The target is PyrR from Verrucomicrobiota, a bifunctional pyr operon transcriptional regulator and uracil phosphoribosyltransferase. The site is a patch of helices and adjoining loops, approached here by an antibody Fv.

Target sequence: MTTAQPPSHEEIAEAINRLVLDLAEAYSESENVVVIAIARGGVELGKRISSALGDKLGREIPCGVVDISFHRDDISSNPVPHIQTFANLPFDVEEKTVILVDDVIFSGRSVRAALNEIFDQGRPKKVSLAVLIDRGGRSLPIQADFTGMTLKLASNELIKVYLDDSSSSEDSVSITS

Starting design: VH: QVQLVQSGAELKKPGSSVKVSCKASGYTFTFHTMNWVKQAPGQGLEWIGRIFPLDGFIHYNQDFKDKATLTVDKSTNTAYMELSSLRSEDTAVYYCARGENMYAADWGQGTLVTVSS VL: DIQMTQSPSTLSASVGDRVTITCKASENIEISLSWYQQKPGKAPKLLIYGASTLQTGVPSRFSGSGSGTDFTLTISSLQPDDFATYYCGQYYVVPLTFGQGTKVEVK

Predicted complex (target, then binder):
């Protein structure tokens, strides 16, 4: 019997609030802070974090997107990987303090691909990782610097995060096997 | 849809105080600052300050630091601004406005505060 | 504090005219500039943020341009609904500051 239950929309909101406060504490003295969200799951989270963090710190925090949806995560079973990434960044990454955001960290492959794309654009001063959910199941030595919640899921369990663009009362997480 | 509903007009005597409310709905109250803006009759917009409802942290305009006190009630999604030691110069319409990464995005309908001797 | 200076203070125009309002910041604010429309007895309404990004629901006849210290709001063809006072505001850093306003009135 699994004991993992999906969080309520109140628990999701509380976790996002904690992420914002932790990030504000960590970056209160930093200049040139930007957010980069990993598409598609991280986009709404990135927008919420950049907006709330900017409000908290009293300065604008831009939010950009890295889309890695064409990346082949299963490279070991297919020796010819399809590597296609796309970045929509309204800022130069050079010398920026980057907060990389995703909704869920699993294997770590998406984070690695996003880091590759960011460093192809320039050389940030620092990159930190913030995720809403760490579900376990890493295949790489990658860990988020800021985690909203930890859900230990079995290898056959799938997790989907939905963050509504209008109302947080519609936010949900589903876990299926 | 975002809604900000402010309390009604106030008629006050010099030296008294007033507390204006701003009830928010249609968004997550703790994710956004609530800003307060003054508009004196026939004048432009003057930012008073903002409060971050999550932890109550406040940025004040220095000009209002001794005039305004900002608070929130998270249980009712309501922001408050109290103006103390009212003078005729405090006669104005006062707006609350939801912050979106620093800029004021959605505005309340305004509350007229009239200070007359 | 960053001072915002609008010009002109008042502008007389007719329906169909192209209207241009300028806003100058005392310091570089990059693109952290918003434009607001206000009609008598009403709250300000956000038109543009990020200097040039149109808020959802705002008619496409409104546009913004500029960066750094010099910004422009343009109404390509003035409509009866557009007679109002317009404010720019910077949100680069607290304290937030606004221009003095530009009243667009019937010629």
């Amino acid at each position: 019997m699994t004991t993992a239950q999906p969080p309520s929309h109140e628990e999701i909101a509380e976790a996002i609030n904690r992420l914002v406060l932790d990030l504000a504490e960590a970056y209160s003295e930093s200049e040139n802070v930007v957010v980069i969200a990993i598409a598609r799951g991280g986009v709404e989270l990135g927008k919420r974090i950049s907006s709330a963090l900017g409000d908290k710190l009293g300065r604008e925090i831009p939010c950009g997107v890295v889309d890695i949806s064409f990346h082949r995560d299963d490279i070991s079973s297919n020796p010819v990987p399809h590597i296609q990434t796309f970045a929509n960044l309204p800022f130069d990454v050079e010398e920026k303090t980057v907060i990389l955001v995703d909704d869920v960290i699993f294997s770590g492959r998406s984070v690695r691909a996003a880091l590759n794309e960011i460093f192809d654009q320039g050389r940030p001063k620092k990159v930190s990782l913030a995720v809403l959910i760490d579900r376990g199941g890493r295949s790489l030595p990658i860990q988020a610097d800021f985690t909203g919640m930890t859900l230990k899921l079995a290898s056959n369990e799938l997790i989907k995060v939905y963050l509504d663009d209008s109302s947080s009362s519609e936010d949900s997480v589903s876990i299926t096997s | 849809q975002v809604q900000l509903v402010q309390s009604g007009a106030e008629l006050k005597k010099p030296g008294s105080s007033v507390k204006v409310s701003c009830k928010a709905s249609g968004y997550t109250f703790t994710f956004h600052t609530m800003n307060w803006v003054k508009q004196a009759p026939g004048q432009g917009l003057e930012w008073i300050g903002r409060i971050f409802p999550l932890d109550g942290f406040i940025h004040y305009n220095q000009d209002f630091k001794d005039k305004a006190t900002l608070t929130v009630d998270k249980s009712t999604n309501t922001a408050y601004m109290e103006l103390s030691s009212l003078r005729s110069e405090d006669t104005a319409v006062y707006y609350c406005a939801r912050g979106e990464n620093m800029y004021a995005a959605d505005w309340g309908q305004g509350t007229l505060v009239t200070v007359s001797s | 504090d960053i001072q915002m200076t609008q010009s002109p203070s008042t502008l007389s125009a007719s329906v169909g005219d192209r209207v241009t309002i300028t806003c100058k910041a005392s310091e570089n604010i990059e693109i952290s500039l918003s434009w607001y429309q206000q009609k008598p007895g009403k709250a300000p309404k956000l038109l543009i943020y990020g200097a040039s990004t149109l808020q959802t629901g705002v008619p496409s006849r409104f546009s913004g341009s500029g960066s750094g210290t010099d910004f422009t709001l343009t109404i390509s063809s003035l409509q009866p609904d557009d007679f109002a006072t317009y404010y720019c505001g910077q949100y680069y850093v607290v304290p937030l500051t606004f221009g003095q306003g530009t009243k667009v009135e019937v010629k």

On the target, one helical stretch contributes Ile16, Asn17, Val20 and Leu21. Another runs from Ser50 to Leu57 and leads into a loop from Gly58 to Pro62, while Ser166 and Ser168 complete the site. Antibody residues are always marked heavy or light, and all others belong to the target. Numbering is sequential along each chain, with no antibody scheme applied.

Each variant is compared with the reference, the best design so far, beginning with the starting design. All structures and binding effects are computed, and only experiments could confirm them.

The first edit is heavy M102Q, in CDR-H3. The methionine lies against Gly54, Gly58, Arg59 and Glu60, and its backbone hydrogen-bonds to Asp55. The edit is predicted to impair binding. No reliable pose emerges, but a polar amide may be a poor substitute for a nonpolar chain resting where the helix turns into the loop.

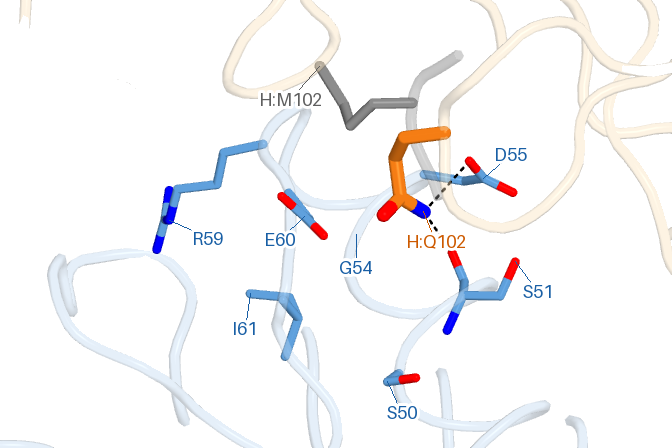
Heavy M102Q, with the old side chain gray, the new one orange, and target residues including Gly54, Asp55, Arg59 and Glu60 blue. Dashes in these pictures mark polar contacts in a single prediction; the discussion ignores those that don't recur across predictions.

The next variant pairs heavy F52W with light S32L. The CDR-H2 phenylalanine touches Val20 and Lys56, and the CDR-L1 serine hydrogen-bonds to Glu60. Predicted affinity is much lower, and the complex cannot be modelled with confidence. Tryptophan may be too bulky, and leucine has no hydroxyl to offer Glu60, but their effects cannot be separated.

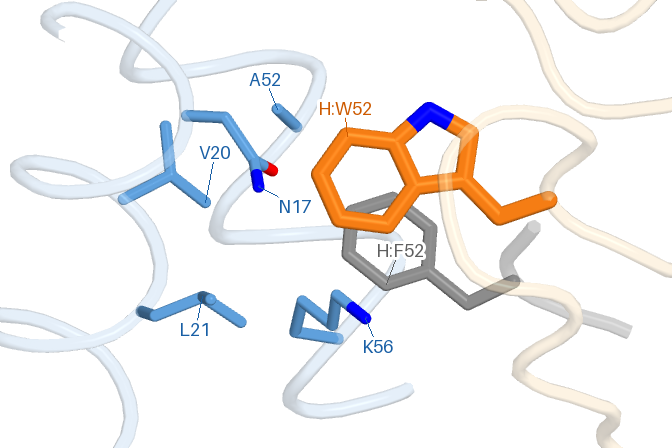
Heavy F52W with target Asn17, Val20, Leu21, Ala52 and Lys56.

Light S32N changes only that serine, the partner of Glu60. The result is a predicted loss, with an uncertain pose. Asparagine can also donate hydrogen bonds, so the position probably depends on serine's size or geometry as well as its polarity.

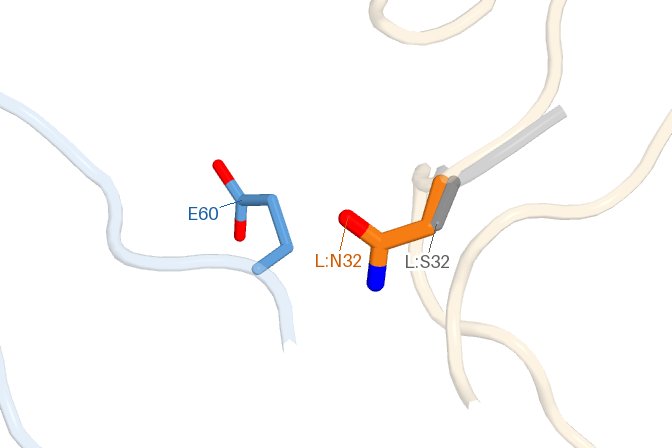
Light S32N beside target Glu60.

In CDR-L3, light Y92F removes the hydroxyl from a tyrosine that only grazes Arg59 and Glu60. Predicted affinity is essentially unchanged, and the reference stays. A hydrogen bond forms between the new residue's backbone and that of Glu60, while heavy Phe52 loses contact with Val20. These shifts may offset each other.

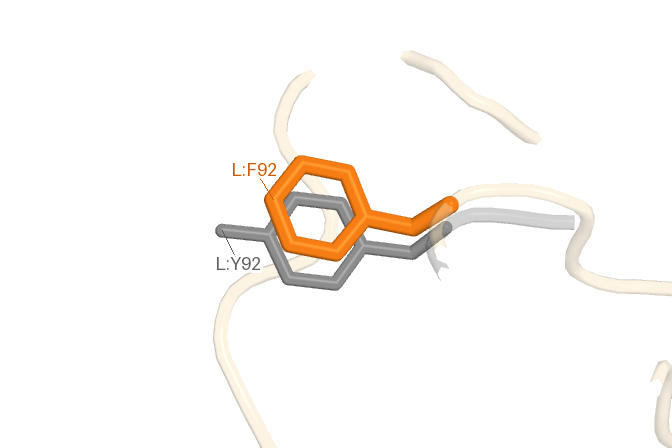
Light Y92F, with no target residue near enough to draw.

Heavy N101I replaces a CDR-H3 asparagine that rests on Ser51 and hydrogen-bonds to it through the backbone. The modelled interface deteriorates sharply, leaving no trustworthy pose. A branched, nonpolar side chain may suit neither the polar surroundings nor the loop's shape.

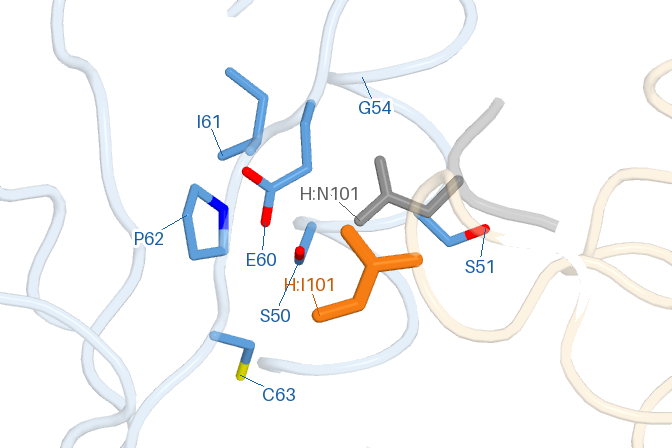
Heavy N101I among target residues including Ser51, Gly54, Glu60 and Ile61.

Heavy L54T and heavy E100T come together. The CDR-H2 leucine covers Asn17 and Leu21, whereas the CDR-H3 glutamate has only marginal contact with Ser51 and Asp55. The pair brings a large predicted loss, and the binding geometry is uncertain. Shortening the leucine could sacrifice nonpolar packing, though either edit may be responsible.

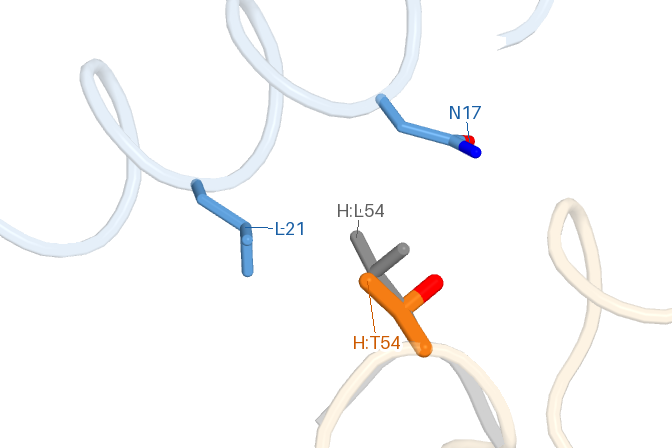
Heavy L54T, laid onto the earlier design's pose, with target Asn17 and Leu21.

Heavy F31Y adds a hydroxyl to a CDR-H1 ring that touches Ala13, Ile16, Asn17 and Arg48. Predicted binding is about the same, so the edit is not kept. Tyrosine retains Ile16 and Arg48, heavy Thr30 loses its hydrogen bond to Asn17, and heavy Phe52 gains contact with Ala52. The variant seems to trade contacts without net benefit.

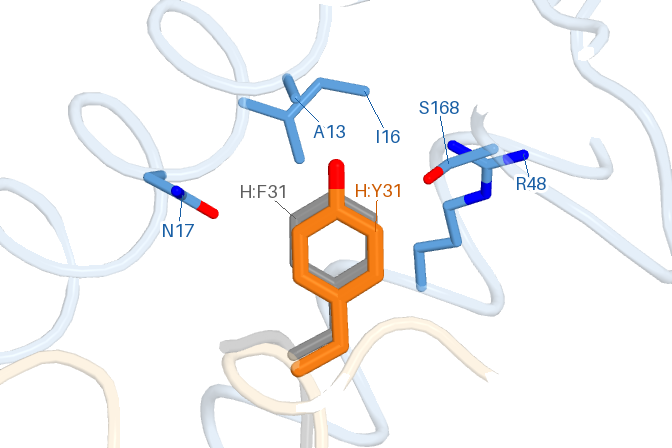
Heavy F31Y with target Ala13, Ile16, Asn17, Arg48 and Ser168.

Light V93A trims a CDR-L3 valine that scarcely reaches Gly58. Predicted affinity is lower, and no dependable pose results. So slight a contact does not explain the loss. The valine may instead help position light Val94, whose backbone bonds to that of Gly58.

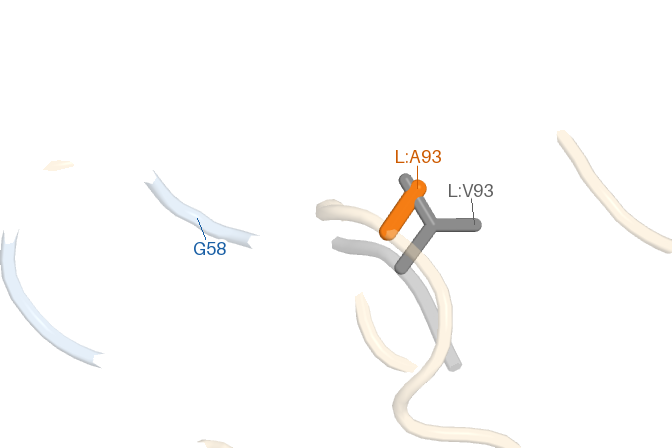
Light V93A near target Gly58.

Heavy F57S puts a small polar residue in place of a CDR-H2 ring lying against Lys56. The modelled interface improves, and this variant becomes the reference. Serine hydrogen-bonds to Lys56, which suggests that a polar partner serves this lysine better here than an aromatic surface does.

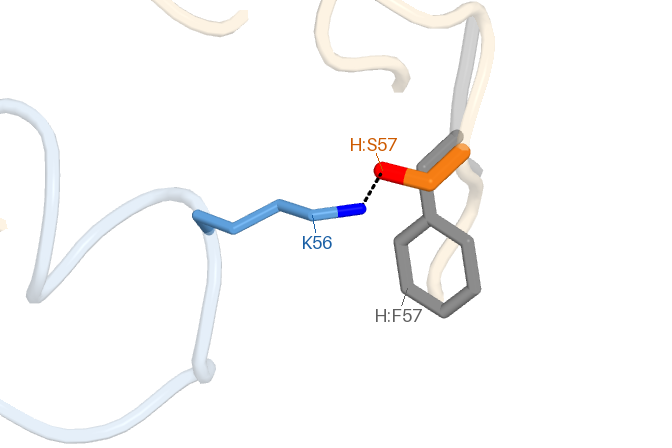
Heavy F57S beside target Lys56.

With heavy Ser57 in place, heavy M102Q is tried again, removing the methionine first seen against Gly54 and the Gly58 to Glu60 loop. It is predicted to impair binding severely, and the pose is again unresolved. Losses in both backgrounds point to a need for methionine's flexible, nonpolar packing.

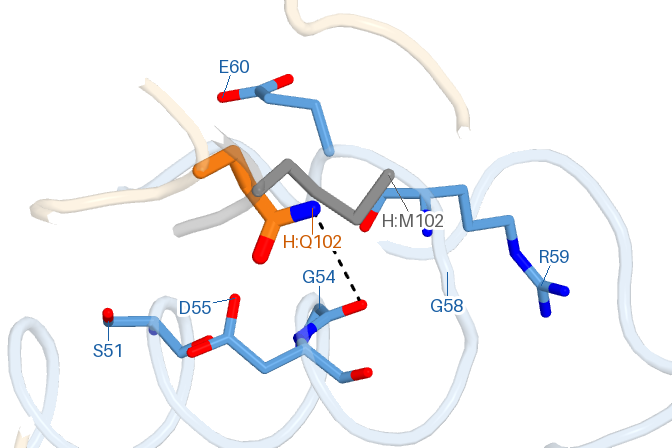
Heavy M102Q with target Ser51, Gly54, Asp55, Gly58, Arg59 and Glu60.

Heavy S57P exchanges the serine bonded to Lys56 for proline. A large predicted loss follows, without a convincing model of the complex. Proline lacks the hydroxyl, but so did the original phenylalanine, so its constrained backbone may also distort CDR-H2.

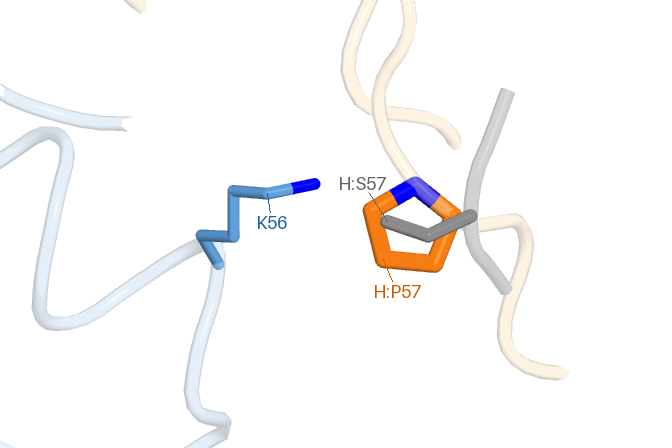
Heavy S57P beside target Lys56.

Heavy F31L replaces the ring that now contacts Ile16, Asn17 and Arg48. Predicted affinity is higher, and the edit joins heavy F57S in the reference. Leucine settles against Asn17, Val20 and Ala52. Meanwhile, target Asp55 gains backbone and side-chain hydrogen bonds from heavy Thr33, plus packing from heavy Phe52. The smaller side chain probably fits the nonpolar patch between the helices and lets its neighbours sit closer.

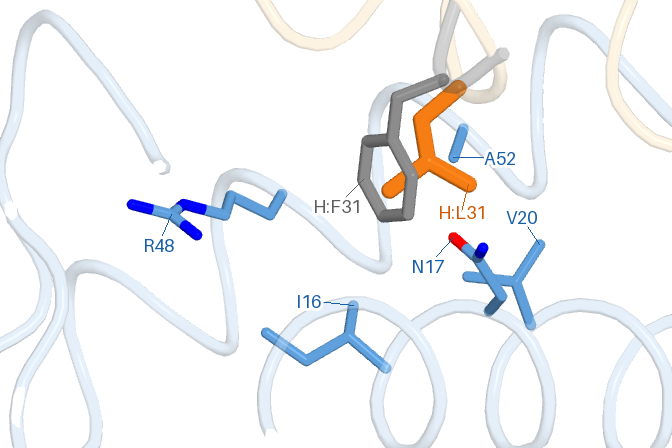
Heavy F31L with target Ile16, Asn17, Val20, Arg48 and Ala52.

Another variant combines heavy G26Y and heavy F52M. The CDR-H1 glycine just brushes Ser166, and the phenylalanine lies against Ala52, Asp55 and Lys56. The modelled interface deteriorates greatly. Tyrosine still hardly meets Ser166, and methionine keeps only Ala52. Despite new packing on Ser168 and Val20 elsewhere, hydrogen bonds disappear from heavy Thr33 and heavy Asn101 to target Asp55, and from heavy Glu100 to Ser51. Losing the ring is a plausible cause, although this variant does not isolate it.

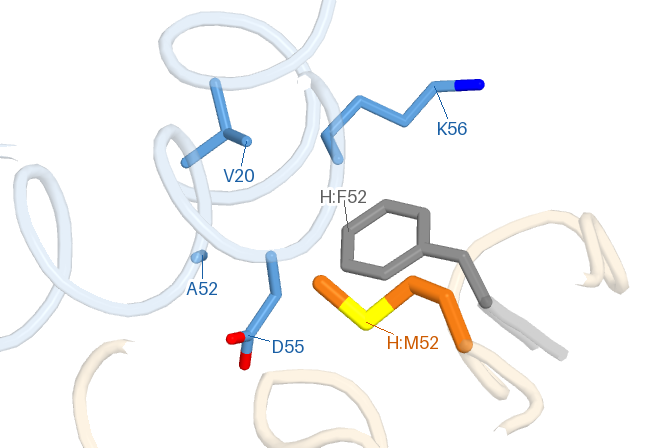
Heavy F52M with target Val20, Ala52, Asp55 and Lys56.

Heavy G99N gives a side chain to a CDR-H3 glycine in faint contact with target Asp55. This is predicted to impair binding. Asparagine hydrogen-bonds to Asp55, but heavy Glu100 loses its bond to Ser51 and heavy Asn101 its backbone bond to Asp55. Making room for the new side chain probably displaces the rest of the loop.

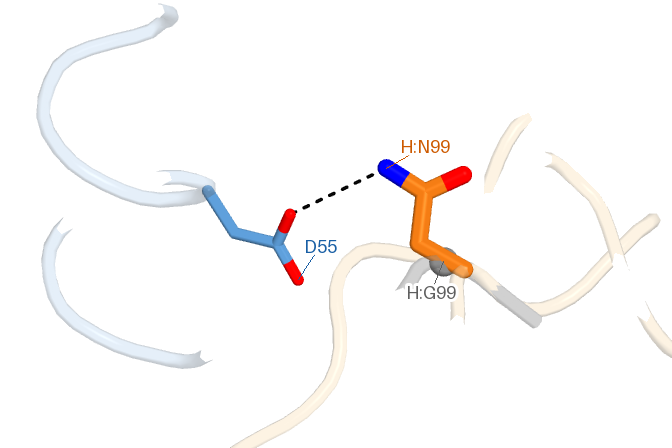
Heavy G99N beside target Asp55.

Heavy T33D arrives with light Y92L. The CDR-H1 threonine touches target Asp55 and bonds to it through both backbone and side chain, while the tyrosine has no consistent target contact. Together the edits give a predicted gain, and both enter the reference. Aspartate keeps the packing and backbone bond but brings a negative charge close to Asp55. Light Leu92 bonds backbone to backbone with Glu60, as phenylalanine did there without benefit. The contacts do not readily explain the gain, and neither edit can be credited alone.

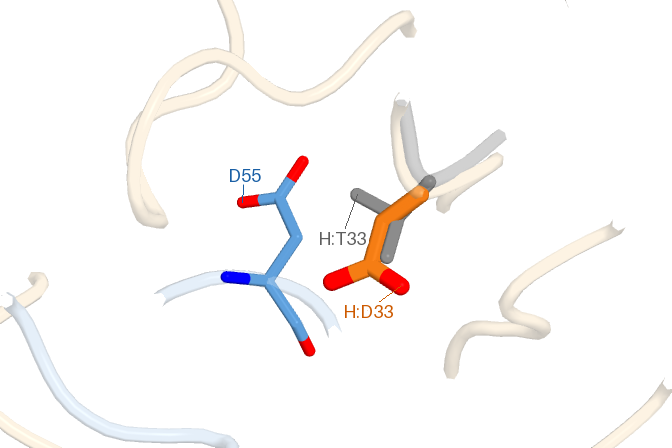
Heavy T33D beside target Asp55.

Heavy D33G then removes the side chain of that aspartate, which sits against target Asp55. The edit is predicted to improve binding and is carried forward. Glycine preserves the backbone hydrogen bond, and heavy His59 gains contact with Leu57. Relief of repulsion between like charges is the likely reason.

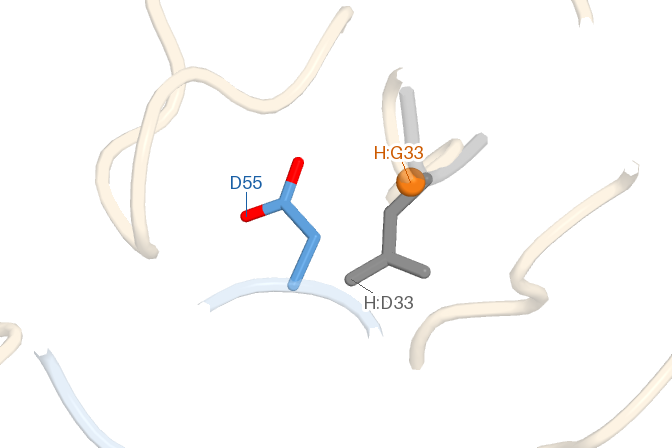
Heavy D33G beside target Asp55.

Heavy F52L replaces the ring now spanning Val20, Ala52, Asp55 and Lys56. Predicted affinity is lower, so the reference stands. Leucine reaches only Lys56. Heavy Arg50 gains a salt bridge to target Asp55 and heavy Thr28 gains packing on Ser168, but heavy Leu31 trades Val20 for Arg48, and the bonds from heavy Ser57 to Lys56 and heavy Glu100 to Ser51 vanish. Phenylalanine's broad, flat face appears to fill this space and steady its neighbours.

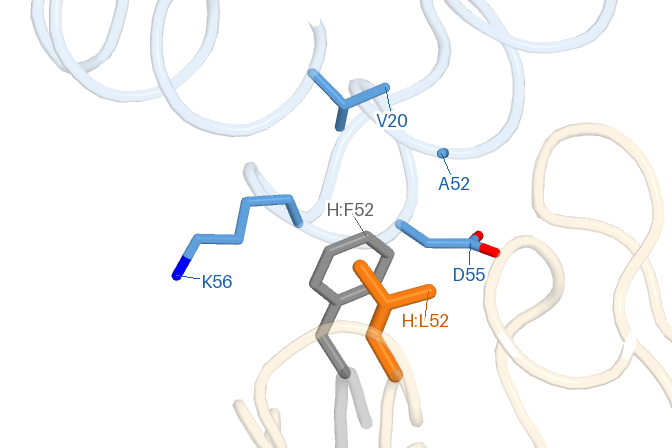
Heavy F52L with target Val20, Ala52, Asp55 and Lys56.

The best design overall carries heavy F31L, heavy T33G, heavy F57S and light Y92L. Its interface is modelled with confidence, and its predicted affinity is much higher than that of the starting design.

Final design: VH: QVQLVQSGAELKKPGSSVKVSCKASGYTFTLHGMNWVKQAPGQGLEWIGRIFPLDGSIHYNQDFKDKATLTVDKSTNTAYMELSSLRSEDTAVYYCARGENMYAADWGQGTLVTVSS VL: DIQMTQSPSTLSASVGDRVTITCKASENIEISLSWYQQKPGKAPKLLIYGASTLQTGVPSRFSGSGSGTDFTLTISSLQPDDFATYYCGQYLVVPLTFGQGTKVEVK

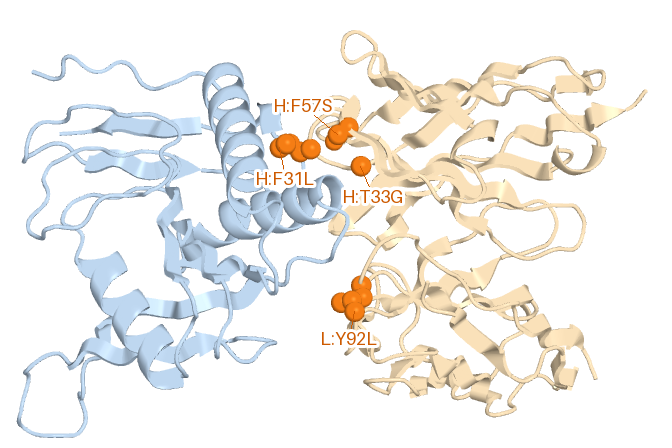
The final complex, with the target pale blue, the antibody pale orange, and side chains that differ from the start as orange spheres.

Against this target, the predictions favor well-sized nonpolar side chains on the helices: leucine at heavy 31 for Val20 and Ala52, and phenylalanine at heavy 52 reaching from that patch to Lys56. Heavy Leu54 covers Asn17 and Leu21, and heavy Met102 lies where helix meets loop. Target Lys56 suits polar partners, with a hydrogen bond from heavy Ser57 and a salt bridge from heavy Asp55.

Target Asp55 is held largely by the backbone of heavy residues 33, 101 and 102, and the models prefer glycine to aspartate at heavy 33 and to asparagine at heavy 99. Heavy Glu100 and heavy Asn101 engage Ser51. Along the target loop, Glu60 takes the small hydroxyl of light Ser32, while light Leu92 and light Val94 pair with the backbones of Glu60 and Gly58.

The predictions argue against replacing the phenylalanine at heavy 52, enlarging light 32 or trimming light 93, and against proline at heavy 57, isoleucine at heavy 101 and glutamine at heavy 102. They also discourage adding a hydrogen bond at the expense of those already holding Ser51 and Asp55.